Nanobody recognition of a DUF1871 family protein

The target is a DUF1871 family protein from Planctomycetota, possibly a single domain of a longer chain. Its binding site spans helices and loops, with aromatic side chains lying beside an acidic patch.

Target sequence: MSLLSRKDYDKAIKVVTGVIHRWDPYGLLAGGAPQEEFDSEIQSLVAQIPRIDSKTDAAHAVSRIFSSAFEAETFTVKKCRDVGNGLHAALVAAGIIEA

Starting nanobody (VHH) sequence: DVQLVESGGGSVQAGGSLRLSCAASGRTLSIGVMAWFRQAPGKEREFVVAIRRKNGRASYADSVKGRFTISVDNAKDTVYLQMNSLKPEDTAVYYCAARELGASDNGYIQYWGLGTQVTVSS

In silico complex, binder last:
Amino acid sequence: MSLLSRKDYDKAIKVVTGVIHRWDPYGLLAGGAPQEEFDSEIQSLVAQIPRIDSKTDAAHAVSRIFSSAFEAETFTVKKCRDVGNGLHAALVAAGIIEA
Amino acid sequence: DVQLVESGGGSVQAGGSLRLSCAASGRTLSIGVMAWFRQAPGKEREFVVAIRRKNGRASYADSVKGRFTISVDNAKDTVYLQMNSLKPEDTAVYYCAARELGASDNGYIQYWGLGTQVTVSS
């Protein structure tokens, strides 16, 4: 699905935000960091949505973006598999990408 | 294990400045985030700021934005907290924290320093 409108972008942001906030790596939000803590990574993930066709694509996108933001050895594709699966499922359920 | 040692606390008049340091030692390579928390008498410990070691990006509690600045020196495994325009409400014990991802999907391990007292007089 192409993100062509403000409504489509806002929907994608909300979906990806939900996934990333539930994951909350390092417990930053649970520890009291502002709700904007992961906004940069969320925006980057939304920009990658056109390249996400599979669970594996989602895991790679999370791994690349969080490796750029944090320690690369920590956010391997293997480490990001479960959150990647969750991201793919959420995007499918919202009708943003096809199964 | 990771050990955290804070320094730089003290007493200052309202409007003044202090600079806190937190030096990490031990198995620090897995530490991805360092943070400051504070606890005033009779209150729960509260978040002040966290910084990502890789790129120095920081997130601040609303109550300190614009007045406090965190930085990291990865060569020394040390974070600094520059506290400007101090208010009596900033009076607290300030605790350094360090975090690494745990084994579980969204878990983490947190290490605490012993704290350093900051007192701001009106």
């Amino acid at each position: 699905m192409s993100l062509l409108s403000r409504k489509d972008y806002d929907k994608a942001i909300k979906v990806v935000t939900g996934v990333i906030h539930r994951w909350d790596p390092y417990g930053l939000l649970a520890g009291g960091a502002p709700q904007e803590e992961f906004d940069s990574e969320i925006q980057s993930l939304v920009a990658q949505i056109p390249r996400i066709d599979s669970k594996t694509d989602a895991a790679h996108a999370v791994s690349r973006i969080f490796s750029s933001a944090f320690e690369a050895e920590t956010f391997t594709v293997k480490k990001c598999r479960d959150v990647g699966n969750g991201l793919h499922a959420a995007l499918v359920a919202a009708g943003i990408i096809e199964a | 294990d990771v050990q955290l040692v804070e320094s730089g606390g003290g007493s200052v008049q309202a409007g003044g400045s202090l600079r806190l340091s937190c030096a990490a030692s031990g198995r620090t390579l897995s530490i991805g985030v360092m943070a400051w928390f504070r606890q005033a008498p009779g209150k729960e410990r509260e978040f002040v700021v966290a910084i990502r070691r890789k790129n120095g990006r920081a997130s601040y509690a609303d109550s300190v934005k614009g007045r406090f600045t965190i930085s990291v020196d990865n060569a020394k495994d040390t974070v600094y907290l520059q506290m400007n325009s101090l208010k009596p409400e900033d009076t607290a014990v300030y605790y350094c924290a360090a975090r690494e991802l745990g084994a579980s999907d969204n878990g983490y391990i947190q290490y605490w320093g012993l704290g350093t007292q900051v007192t701001v007089s009106s």

Residues are numbered sequentially along each chain, without an antibody numbering scheme. At the outset, the binder's CDR1 meets target Y26, L28 and F70, while CDR2 faces the acidic pair E37 and E41. CDR3 covers target W23, Y26, G27, T74, F75 and K79, and framework residue F47 lies against the target stretch from G31 to P34. All structures and binding effects here are computed, not measured, and may be mistaken. Each variant is made from the parent sequence, meaning the best design so far.

1. The Y108I form of the binder is predicted to grip the target about as tightly as the parent sequence. The CDR3 tyrosine rests against target Y26 and G27, whereas isoleucine reaches only Y26. Binder G102 also loses its backbone hydrogen bond to target K79, and binder N106 leaves target W23, at no evident cost. The change is not kept.

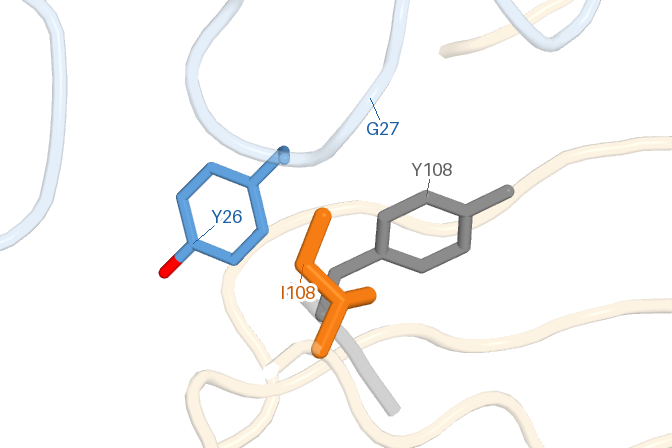
Y108I beside target Y26 and G27, with the old side chain in gray, the new one in orange and target residues in blue. Here and below, any dashes link polar atoms that lie close in one sampled model; only those that persist from model to model count as bonds in the text.

2. With Y108F, predicted binding holds steady. Phenylalanine lacks the tyrosine hydroxyl but lays the same ring against target Y26 and G27, which suggests that the hydroxyl contributes little. The parent sequence retains tyrosine.

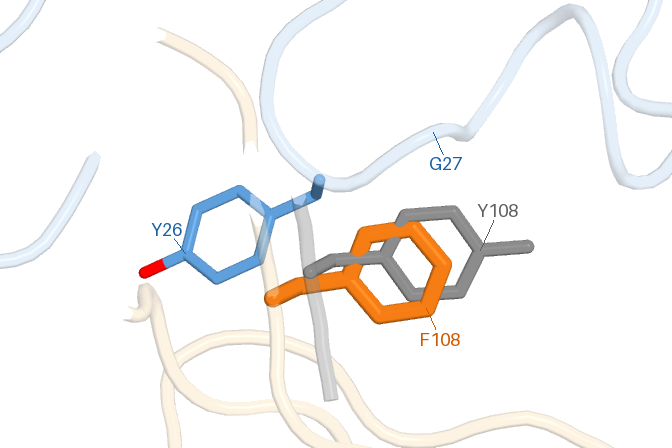
Y108F beside target Y26 and G27.

3. Against the parent sequence, the R52Y variant loses on predicted affinity. This CDR2 arginine forms salt bridges with target E37 and E41, hydrogen-bonds to the E37 backbone and leans on F70. Tyrosine touches target L28, E37 and F70 and hydrogen-bonds to E37, but carries no charge. Nearby contacts shift, and binder R57 gains a salt bridge to target E37, apparently too little to replace the arginine's ion pairs.

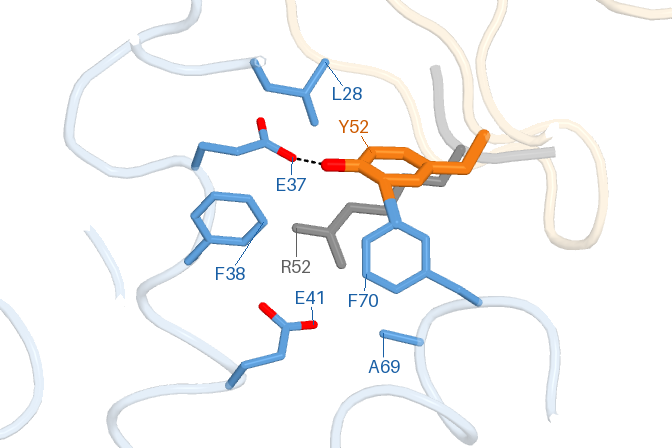
R52Y among target L28, E37, E41 and F70.

4. The V33Y form is predicted to grip the target far less tightly. Valine in CDR1 nestles among target Y26, L28 and F70, and with tyrosine the binder cannot be placed reliably. The likely reason is that this hydrophobic niche has no room for a large ring.

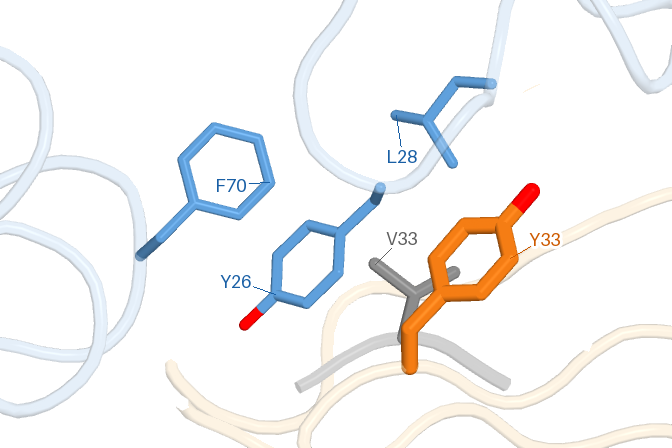
V33Y with target Y26, L28 and F70.

5. With E100R, modelled binding stays about level. Both side chains at this CDR3 position merely graze target Y26, which may be why reversing the charge matters so little. Binder D105 gains a hydrogen bond to target W23 without clear benefit, and glutamate stays.

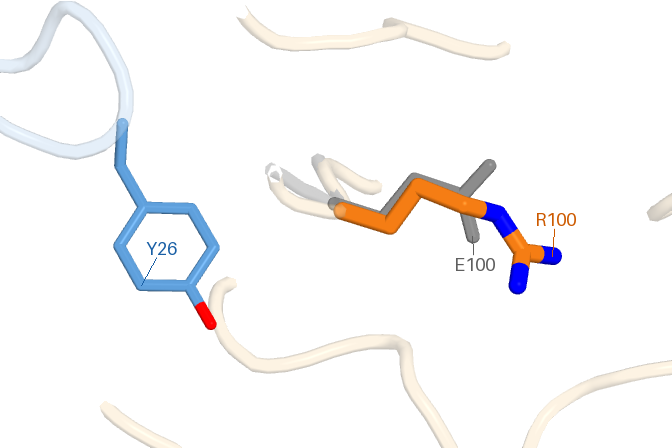
E100R near target Y26.

6. Against the parent sequence, the R52G variant loses heavily on predicted affinity. Glycine removes the side chain that pairs with target E37 and E41 and covers F70, and no dependable binding arrangement emerges. Losing both the charge and the nonpolar surface plausibly costs more than the tyrosine change, which preserves contact with F70.

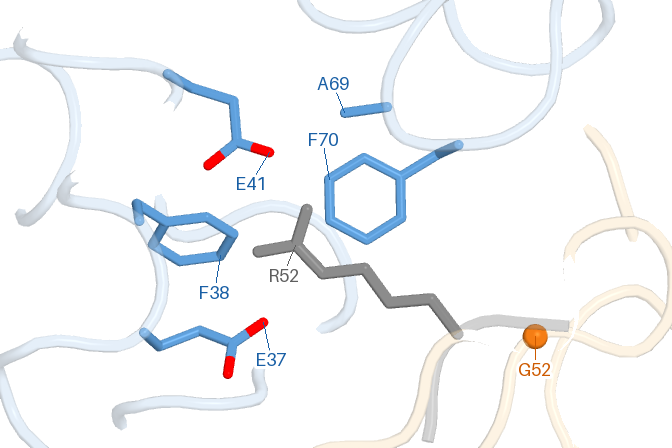
R52G with target E37, E41 and F70.

7. The N106H form is expected to hold the target about as tightly as the parent sequence. The CDR3 asparagine lies against target W23, while histidine finds no lasting partner, and the backbone of binder A103 gains a hydrogen bond to target K79. Either these effects offset each other or both are minor. The change is not adopted.

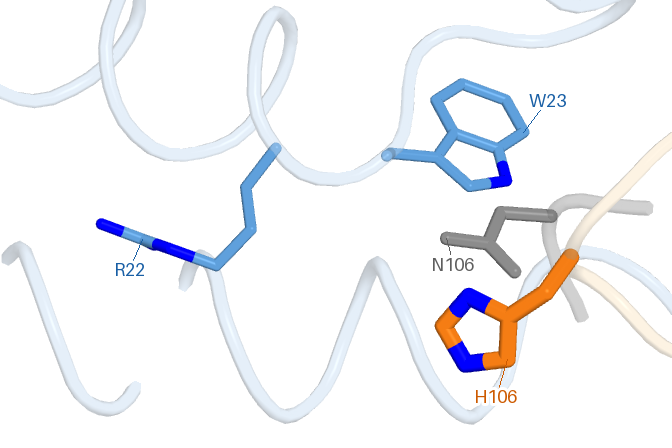
N106H near target R22 and W23.

8. With R52Q, predicted binding weakens sharply, and the binder's position on the target becomes uncertain. Glutamine can donate hydrogen bonds, but it is shorter than arginine and cannot form salt bridges with target E37 and E41. It also lacks tyrosine's broad ring for contact with target F70, so polarity alone appears insufficient.

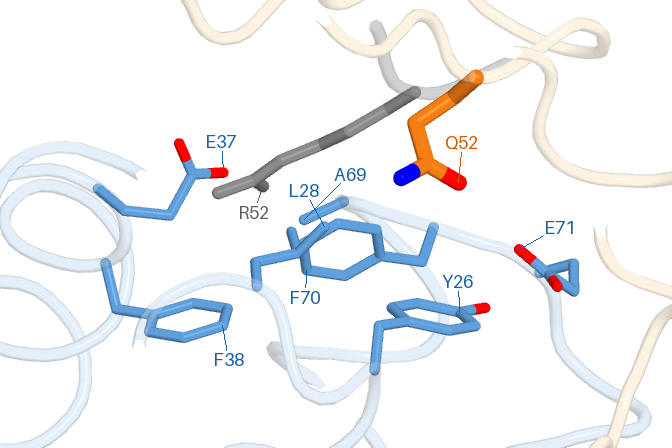
R52Q among target L28, E37, F38 and F70.

9. Against the parent sequence, the V33F variant falls far behind on computed affinity. Valine's fit among target Y26, L28 and F70 gives way to a complex that cannot be modelled with confidence. Since phenylalanine fares like tyrosine, ring bulk is a likelier cause than the hydroxyl.

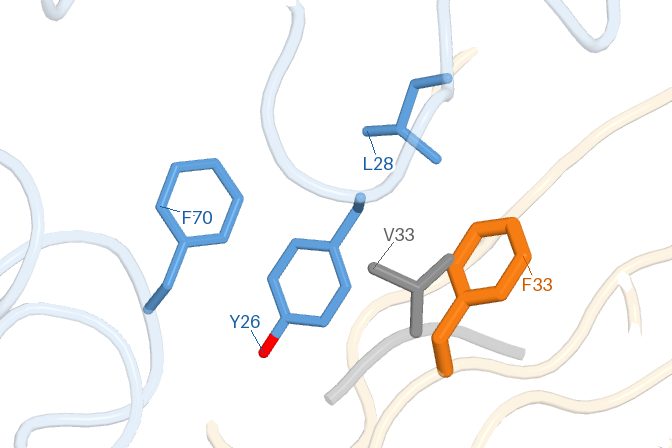
V33F with target Y26, L28 and F70.

10. The Y108S form is predicted to grip the target much less tightly. Serine still touches target Y26 and hydrogen-bonds to its backbone, but gives up G27. Elsewhere, binder V33 parts from target L28, binder S59 from target P34, and binder G102 from target K79. Because isoleucine and phenylalanine are tolerated, position 108 seems to need nonpolar bulk that a hydrogen bond cannot replace.

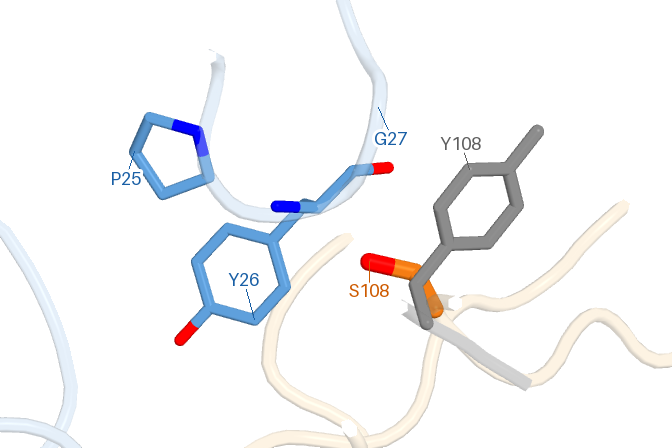
Y108S beside target P25, Y26 and G27.

11. With S59D, predicted binding weakens. The CDR2 serine sits against target P34 and hydrogen-bonds to E37. Aspartate touches both residues but loses the hydrogen bond and sets its negative charge close to that of E37. Trading a donor for a repelling carboxylate probably explains the decline.

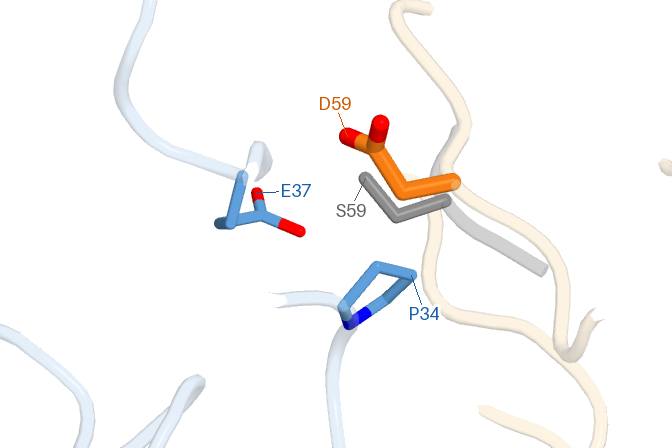
S59D beside target P34 and E37.

12. Against the parent sequence, the R99L variant wins on predicted affinity. The CDR3 arginine contacts target Y26 and hydrogen-bonds to the backbone of Y26 and G27, while leucine keeps only the packing against Y26. One reading is that those bonds do not repay the cost of stripping water from a charged group, a cost leucine avoids. R99L enters the parent sequence.

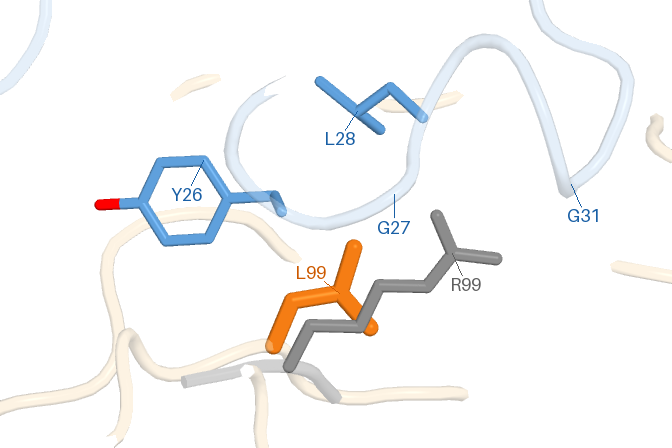
R99L with target Y26, G27, L28 and G31.

13. The N55T form is predicted to grip the target more tightly. Asparagine in CDR2 only brushes target A69, whereas threonine settles against target E71. Its compact, branched side chain may fit this edge of the site more closely. N55T joins R99L in the parent sequence.

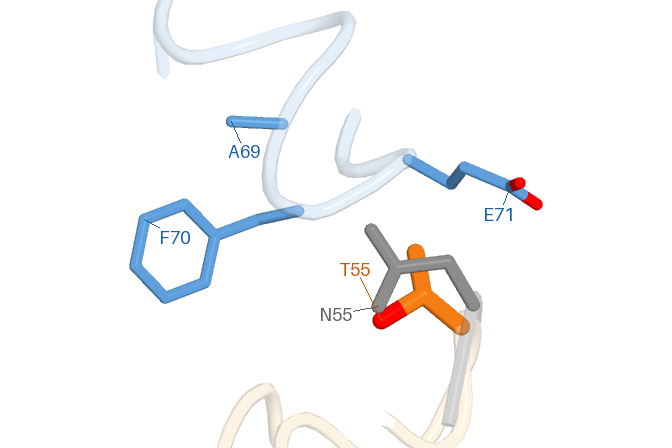
N55T beside target A69, F70 and E71.

14. With E100F, computed binding is essentially unchanged. Phenylalanine only skims target Y26, as glutamate and arginine do. The position seems too loosely engaged for an aromatic ring to add useful contact, and the change is not kept.

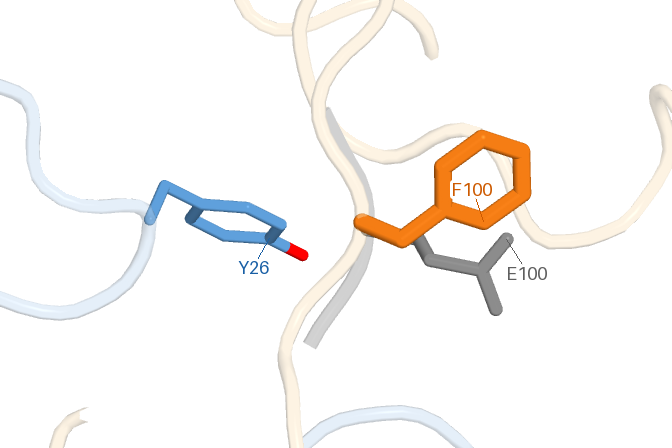
E100F near target Y26.

15. Against the parent sequence, the G32Q variant roughly ties on predicted affinity. The CDR1 glycine scarcely meets target Y26, while glutamine lies against it and forms a hydrogen bond. Binder K54 gains contact with target E71, but binder V33 loses target L28, so gains and losses may cancel. Glycine stays.

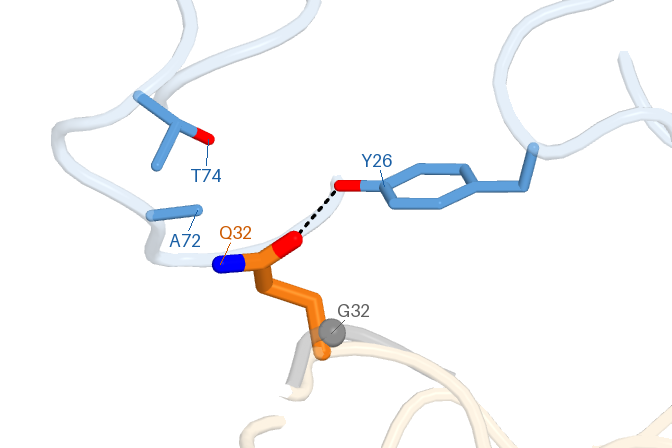
G32Q with target Y26, A72 and T74.

16. The N106D form is expected to grip the target about as tightly as the parent sequence. Asparagine now makes only glancing contact with target W23 and K79, and aspartate makes none that persists. As the histidine variant also suggests, there seems little to lose here. The parent sequence is unchanged.

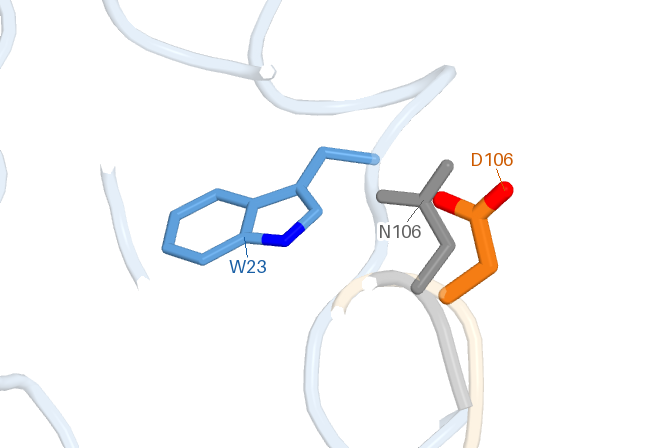
N106D near target W23.

17. With A103P, predicted binding holds steady. The CDR3 alanine has no stable target contact, and proline only just reaches target K79, while binder L101 loses touch with target P25. Proline restricts the backbone, but any stiffening brings no evident gain, and alanine is retained.

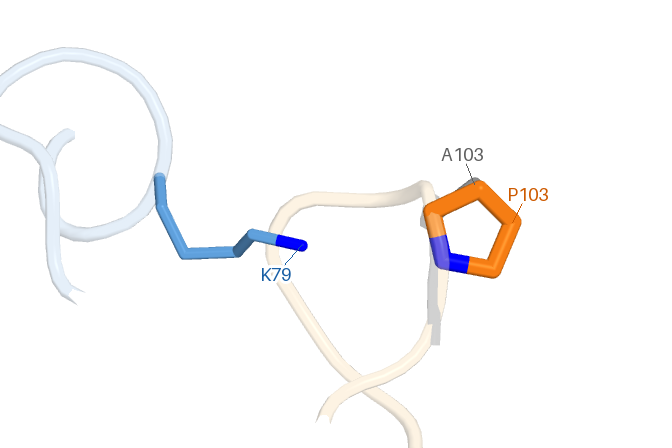
A103P near target K79.

18. Against the parent sequence, the D105E variant comes out about even on modelled affinity. Both acidic side chains at this CDR3 position lie against the similarly charged target D82. The variant adds a hydrogen bond from its backbone to target W23, but presumably leaves the repulsion unresolved. It is not carried forward.

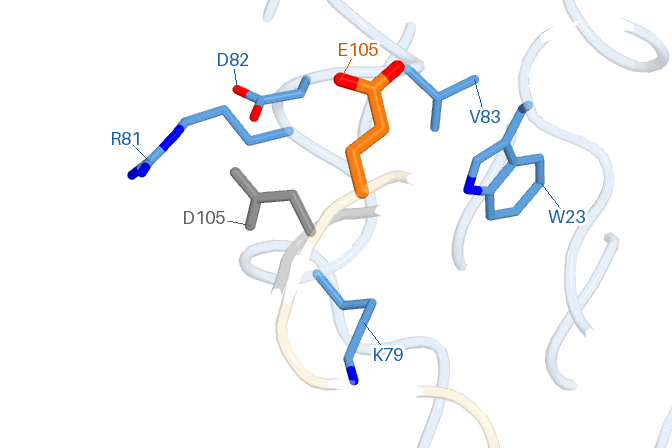
D105E among target W23, K79 and D82.

The best design overall is R99L/N55T, which is predicted to bind far better than the starting nanobody and has a confidently modelled interface.

Final sequence: DVQLVESGGGSVQAGGSLRLSCAASGRTLSIGVMAWFRQAPGKEREFVVAIRRKTGRASYADSVKGRFTISVDNAKDTVYLQMNSLKPEDTAVYYCAALELGASDNGYIQYWGLGTQVTVSS

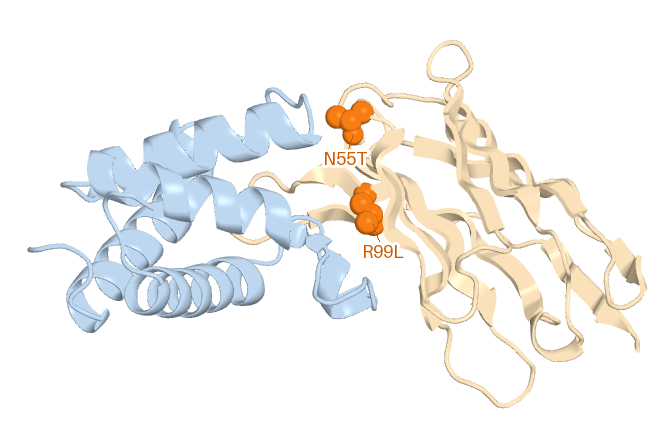
The whole final complex, with the target in pale blue, the binder in pale orange and the side chains changed by R99L/N55T as orange spheres.

The predictions favor a binder that surrounds target Y26 with nonpolar side chains of suitable size. On the binder, this means leucine in preference to arginine at 99, a compact valine at 33, and a substantial residue at 108, where tyrosine, phenylalanine and isoleucine all serve. Binder L101 extends the contact to target T74 and F75, and framework F37 and F47 cover target G31 to P34, although no variant tests these positions.

At the acidic patch, the predictions favor positive charge and hydrogen-bond donors: binder R52 pairing with target E37 and E41 while touching F70, and binder S59 bonding to target E37. Nearby, threonine at binder position 55 is preferred to asparagine and rests against target E71. The changes tried at binder positions 32, 100, 103, 105 and 106 make little predicted difference, even when they add a hydrogen bond. The choices to avoid in the binder are aromatic rings at 33, neutral replacements for R52, an acid at 59, and a small polar side chain at 108.